The target is an anti-sigma factor antagonist from Pseudonocardiaceae.

Target sequence: MRPGRVGTRGGVKPVEVVWADGYTVHVAVAGELNLATGDVVLRKLSSLVDRGYVHLVIDASKVSFCDSSGLGALLRARARASAVAGDLTIRSASPQLRRVLEIAGIQKLLLS

Starting nanobody, numbered sequentially along the chain: EVQLVESGGGLVQAGGSLRLSCVASGISLGNKIMAWYRQPPGNERDWVATIFEGEPFYADSVKGRFTVSRDNAKNTLYLQMNSLEPEDTATYYCWDLKHQIWGQGTLVTVSS

The predicted pose of the binder on its target:
Amino acid sequence: MRPGRVGTRGGVKPVEVVWADGYTVHVAVAGELNLATGDVVLRKLSSLVDRGYVHLVIDASKVSFCDSSGLGALLRARARASAVAGDLTIRSASPQLRRVLEIAGIQKLLLS
Amino acid sequence: EVQLVESGGGLVQAGGSLRLSCVASGISLGNKIMAWYRQPPGNERDWVATIFEGEPFYADSVKGRFTVSRDNAKNTLYLQMNSLEPEDTATYYCWDLKHQIWGQGTLVTVSS
Repeated sequence: MRPGRVGTRGGVKPVEVVWADGYTVHVAVAGELNLATGDVVLRKLSSLVDRGYVHLVIDASKVSFCDSSGLGALLRARARASAVAGDLTIRSASPQLRRVLEIAGIQKLLLS
Repeated sequence: EVQLVESGGGLVQAGGSLRLSCVASGISLGNKIMAWYRQPPGNERDWVATIFEGEPFYADSVKGRFTVSRDNAKNTLYLQMNSLEPEDTATYYCWDLKHQIWGQGTLVTVSS
């Protein structure tokens, strides 16, 4: 069958679950983090928290661009996890993301 | 066109309090990521506090003594500084992550 027409429209995924164990989920975030893609990332991370994954561990090594809207999406996701006694940490950050975190002064809050 | 103007600095004795203001024009502070930095005499700028959507983040050296807040109706970012110490002596700057602009700074001198 042509699984592809419906099943292939999500060929590039800015957020991908890599694995989960207990209350923790490891998620890869890639590409540009801006106003539009930030909303997508926030919704996906929020749904994981709603499903009981209160510890979000982010691999952002493939984030090629991040602006203040993109950073805002990560902070909102962290706030949702924190509301249920969880957290969000970034295990790996691209140079571009790391620079934005440092300029905002919050690298120690998010980077592991 | 876009400007950040800090005010409220001055000379204060150790143990005293000051409230700094940062008024924005040409932009809306809204829910944007805003920060306070300070530059002690002869040193580099140090991060003090960041605020996003009402959630504050603080450097360890100021936690419990400083409070960052925002009044969107007045388009103003505040830094309430209590229990001031001589080590808090610095020029204080507000900073807008999105537009990457600084204000002119306001000098705070804490005498022993």

All structures and effects on binding described here are computed, and none has been checked by experiment.

## Trial 1: N31Y

The edit N31Y, in the binder's CDR1, decreases predicted affinity. Asn31 has no consistent contact with the target, and the tyrosine variant cannot be placed on the target with confidence. The larger ring may be hard to accommodate, but no lost contact explains the result. The starting design remains the running best.

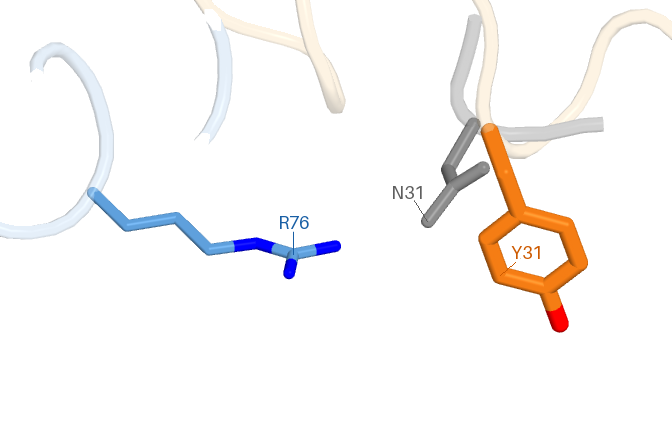
N31Y near target Arg76, with the old side chain in gray, the new one in orange and target residues in blue. Only one of the repeated predictions is pictured each time, with dashes for its possible hydrogen bonds; the discussion ignores those that don't recur across predictions.

## Trial 2: E53Y

With E53Y in CDR2, the modelled interaction gets weaker. Binder Glu53 lies against the helical target residue Arg76 and forms a salt bridge with it, whereas the variant has no reliable binding arrangement. Tyrosine lacks the negative charge that complements arginine, which probably accounts for the loss. Glu53 stays.

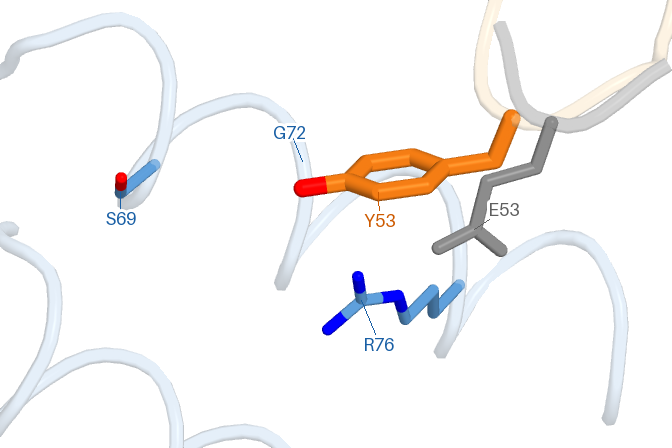
E53Y laid onto the earlier design's pose, with target Ser69, Gly72 and Arg76.

## Trial 3: I33M

I33M, in CDR1, leaves predicted affinity essentially unchanged. Methionine packs against target Leu71 as isoleucine does, and binder Trp47 and Leu97 both gain contact with target Ala104. These additions bring no clear benefit, and the edit is not carried forward.

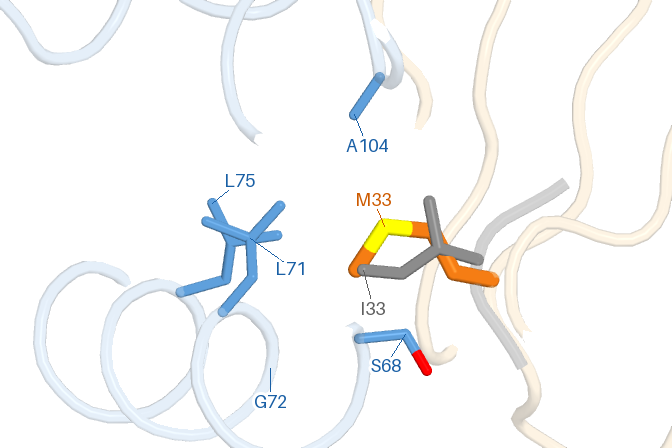
I33M with target Ser68, Leu71, Gly72, Leu75 and Ala104.

## Trial 4: F52D

Predicted affinity decreases with F52D in CDR2. Binder Phe52 covers Gly72, Leu75 and Arg76 on a target helix, where glycine's lack of a side chain leaves room for a flat ring. The aspartate variant has no dependable placement. Although it could in principle pair with Arg76, a short, charged side chain presumably cannot replace that packing. Phe52 is retained.

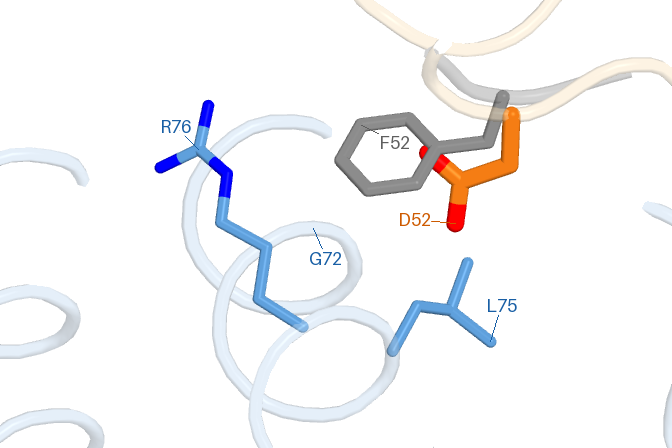
F52D laid onto the earlier design's pose, with target Gly72, Leu75 and Arg76.

## Trial 5: W95Y

The CDR3 edit W95Y makes the modelled interaction much stronger. Both aromatic residues rest against target Ile103, and binder Trp47 now also reaches target Ala104. The smaller ring may let the surfaces settle together more closely. However, the same Trp47 contact appears without benefit in trial 3, so contacts alone do not explain the gain. This variant becomes the running best.

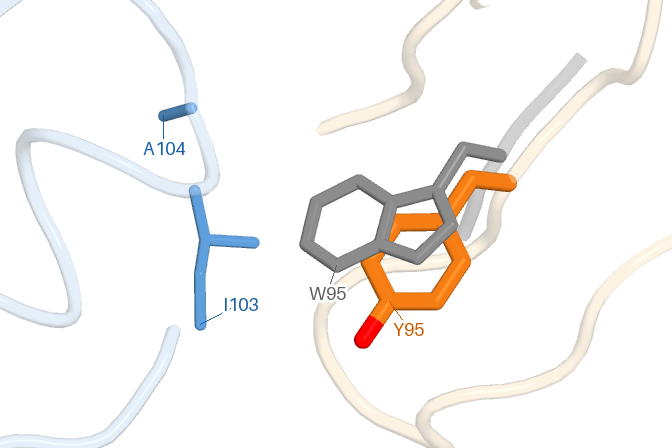
W95Y with target Ile103 and Ala104.

## Trial 6: F52D

F52D, now made alongside Tyr95, sharply decreases predicted affinity. The binder loses the ring that lies over target Gly72, Leu75 and Arg76, and again no trustworthy complex emerges. The improvement at position 95 does not appear to compensate, and Phe52 stays.

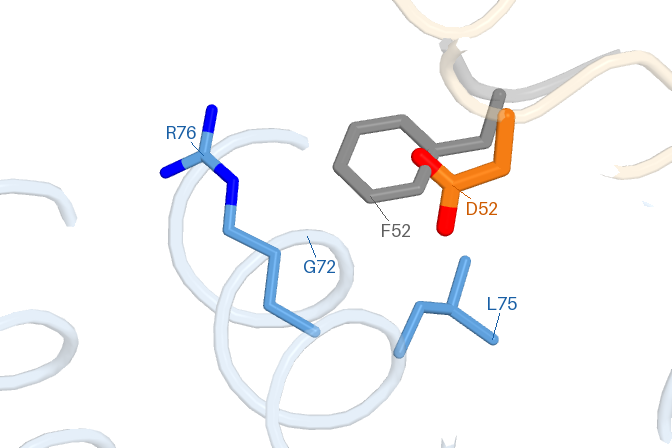
F52D in the Tyr95 design, laid onto the earlier pose, with target Gly72, Leu75 and Arg76.

## Trial 7: F52L

With F52L, the modelled interaction gets much weaker. Leucine preserves the nonpolar character of binder Phe52, yet the variant's position on the target is uncertain. Taken with the aspartate results, this suggests that the patch formed by target Gly72, Leu75 and Arg76 needs the breadth and flatness of a ring. The edit is discarded.

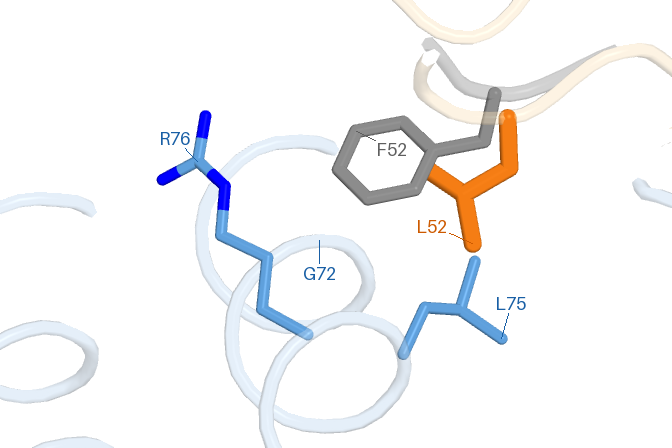
F52L laid onto the earlier design's pose, with target Gly72, Leu75 and Arg76.

## Trial 8: I33M

When I33M is added to the Tyr95 design, predicted affinity increases greatly. Binder residue 33 keeps its contact with target Leu71, while binder Leu97 loses target Ser68 and gains Ala104. The same edit is neutral alongside Trp95, so its value seems to depend on position 95. Flexible, unbranched methionine may fit better once that ring is smaller. The running best now carries Met33 and Tyr95.

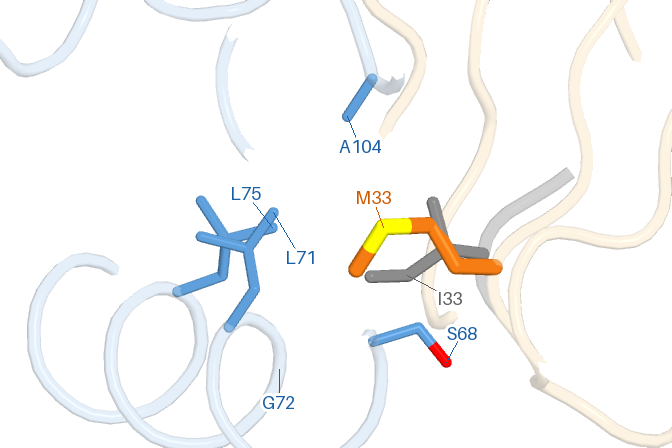
I33M in the Tyr95 design, with target Ser68, Leu71, Gly72, Leu75 and Ala104.

## Trial 9: Q100R

Q100R, in CDR3, has little effect on predicted affinity. Neither glutamine nor arginine touches the target consistently, so the added positive charge apparently finds no partner. Gln100 is kept.

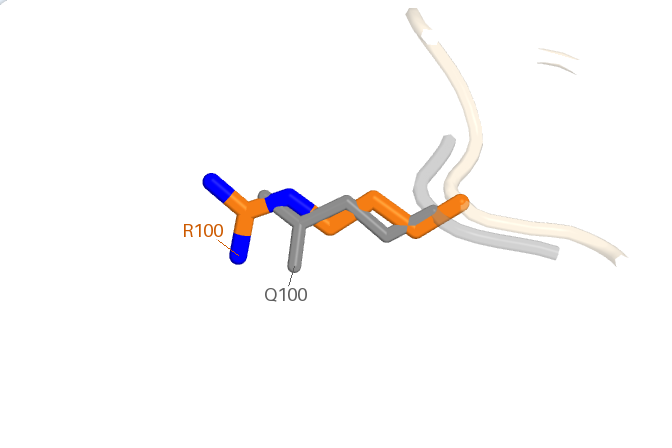
Q100R, with no target residue close enough to be drawn.

## Trial 10: E55M and K98H

Together, E55M in CDR2 and K98H in CDR3 make the modelled interaction stronger. Binder position 55 trades a salt bridge with target Arg78 for nonpolar packing against Leu75. Histidine 98 preserves lysine's backbone hydrogen bond to target Ser68. Covering Leu75 could be worth more than the ion pair, but neither edit is tested alone, so the gain belongs to the pair. Both enter the running best.

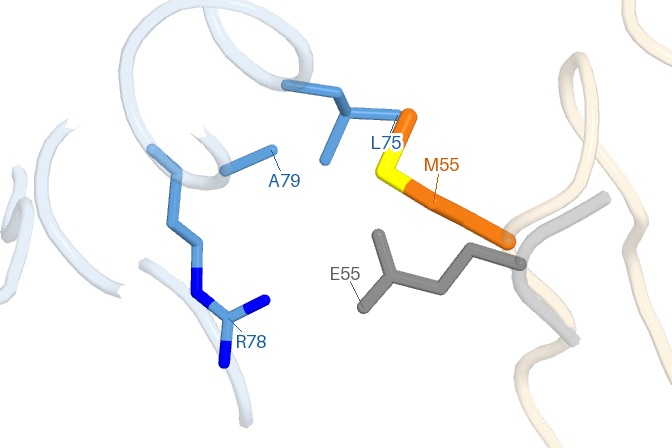
E55M with target Leu75, Arg78 and Ala79.

## Trial 11: M55V

Predicted affinity decreases with M55V. Valine makes no stable contact where binder Met55 packs against target Leu75, and binder Met33 also loses a contact that it has by now with target Ser68. Valine is nonpolar but probably too short to reach the helix. Met55 remains.

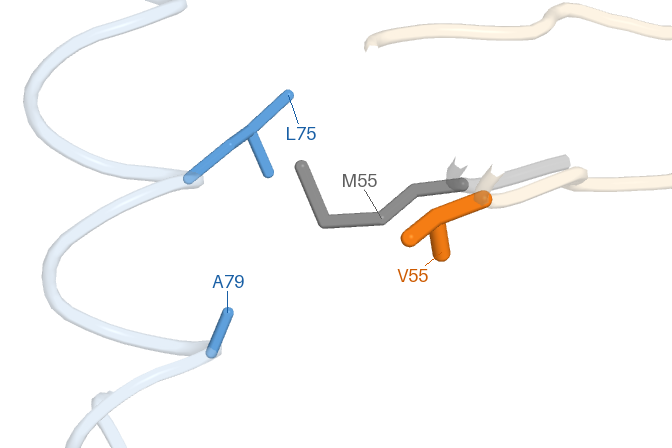
M55V with target Leu75 and Ala79.

## Trial 12: F52L and F57L

The CDR2 edits F52L and F57L greatly weaken the modelled interaction. In the running best, binder Phe52 covers target Gly72, Leu75 and Arg76, while Phe57 bridges Leu75, Ile106 and Leu109. With both rings removed, no convincing pose is found. F52L is already very damaging alone in trial 7, so the effect of F57L cannot be separated out. Neither is kept.

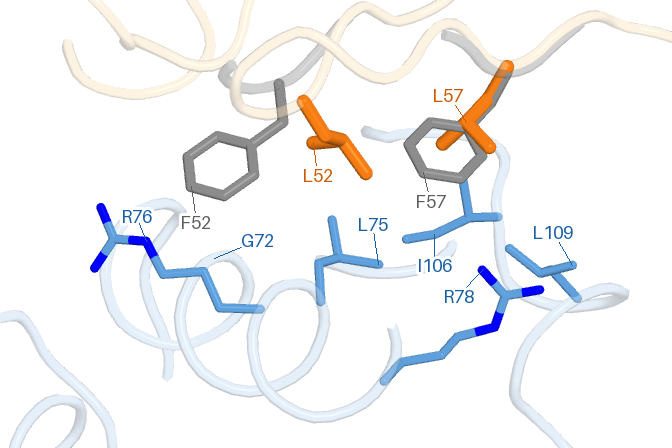
F52L and F57L laid onto the earlier design's pose, with target Gly72, Leu75, Arg76, Arg78, Ile106 and Leu109.

## Trial 13: F57G

F57G causes a large decrease in predicted affinity. It removes the binder side chain that spans target Leu75, Ile106 and Leu109, and the resulting complex is uncertain. Glycine would leave this hydrophobic patch uncovered and may also loosen CDR2. Phe57 is retained.

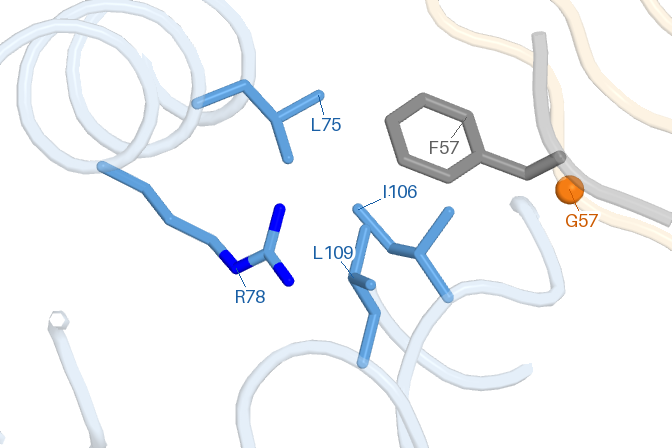
F57G with target Leu75, Arg78, Ile106 and Leu109.

## Trial 14: L97D

The modelled interaction gets far weaker with L97D in CDR3. Binder Leu97 sits against target Ile103 and Ala104, while the aspartate variant has no well-defined docking position. A carboxylate here would probably have to shed water without gaining a compensating charge partner. Leu97 stays.

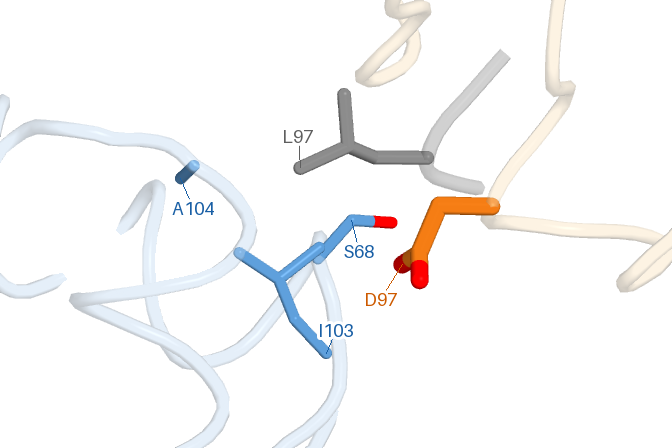
L97D with target Ser68, Ile103 and Ala104.

## Trial 15: F57Y

Predicted affinity is about the same after F57Y. Binder Tyr57 contacts target Leu75, Ile106 and Leu109 just as phenylalanine does. The shared ring appears to supply the useful packing, with the hydroxyl tolerated but adding little. The running best keeps Phe57.

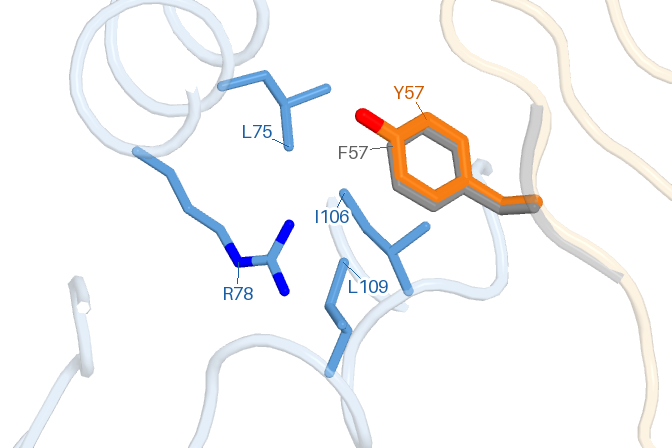
F57Y with target Leu75, Arg78, Ile106 and Leu109.

## Trial 16: T50I

T50I, in CDR2, markedly decreases predicted affinity. Binder Thr50 packs against target Ala104 and forms a hydrogen bond to its backbone, whereas the isoleucine variant cannot be positioned reliably. Isoleucine is bulkier and has no hydroxyl, so both crowding and loss of the bond may contribute. The edit is dropped.

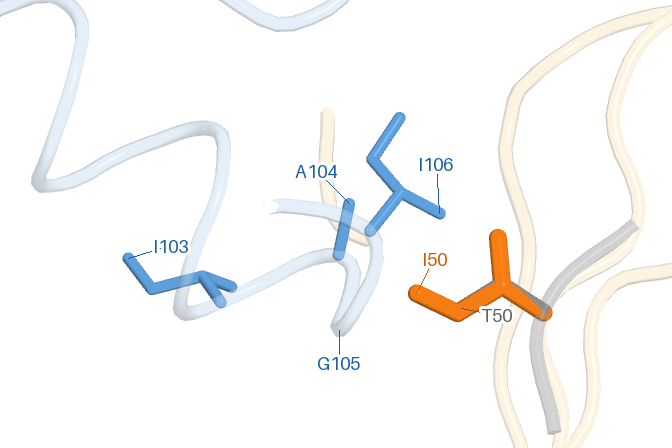
T50I laid onto the earlier design's pose, with target Ile103, Ala104, Gly105 and Ile106.

## Trial 17: M33I and H98R

Combining M33I with H98R makes the modelled interaction much weaker. Binder Ile33 keeps target Leu71 but loses Ser68. Arg98 only grazes target Ser68 and Ser69, without the backbone hydrogen bond made by His98. Elsewhere, binder Leu97 loses target Ile103 and binder Met55 gains target Ala79. Undoing the favorable edit of trial 8 plausibly contributes, but the share due to H98R is unknown. Neither edit is carried forward.

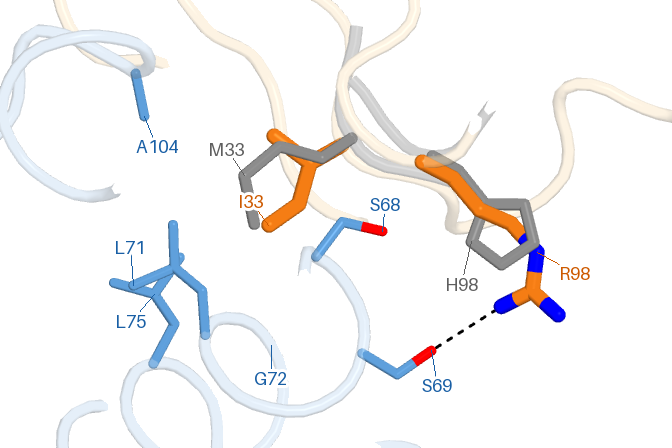
M33I and H98R with target Ser68, Ser69, Leu71, Gly72, Leu75 and Ala104.

## Final design and target preferences

The best design overall comes from trial 10 and carries I33M, E55M, W95Y and K98H. Its interface is modelled with confidence, and its predicted affinity is much higher than that of the starting nanobody.

Final sequence: EVQLVESGGGLVQAGGSLRLSCVASGISLGNKMMAWYRQPPGNERDWVATIFEGMPFYADSVKGRFTVSRDNAKNTLYLQMNSLEPEDTATYYCYDLHHQIWGQGTLVTVSS

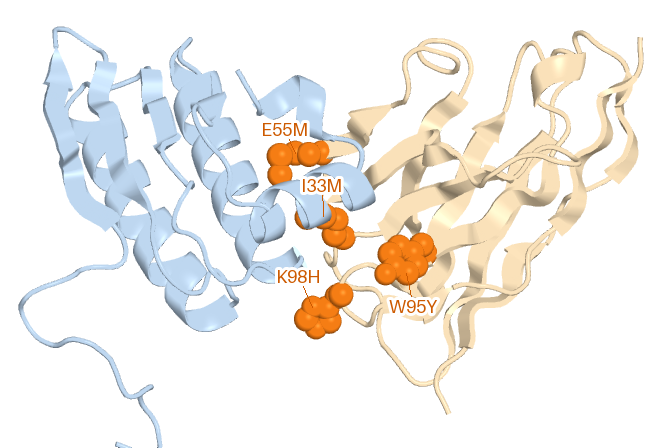
The whole final complex, with the target in pale blue, the binder in pale orange and side chains that differ from the start as orange spheres.

The predictions favor a binder that covers a largely nonpolar, helical target surface with side chains of well-matched shape. Target Gly72, Leu75 and Arg76 favor phenylalanine at binder position 52, while Leu75, Ile106 and Leu109 accept phenylalanine or tyrosine at 57. Target Ile103 and Ala104 are best served by tyrosine rather than tryptophan at 95, together with leucine at 97. With Tyr95 present, methionine is preferred to isoleucine at 33, against target Leu71. Methionine also suits 55, where it reaches target Leu75.

The favored polar contacts are binder Glu53 with target Arg76 and binder Thr50 with the backbone of target Ala104. The final model also has hydrogen bonds from framework Tyr37 and Trp47 to the target backbone at Ile103 and Ala104, and from the backbone of binder His98 to target Ser68, although their importance is not tested separately.

The predictions argue against removing the rings at binder positions 52 or 57, placing aspartate on the nonpolar patches, shortening Met55 to valine, replacing Thr50 with isoleucine, or introducing tyrosine at 31 or 53.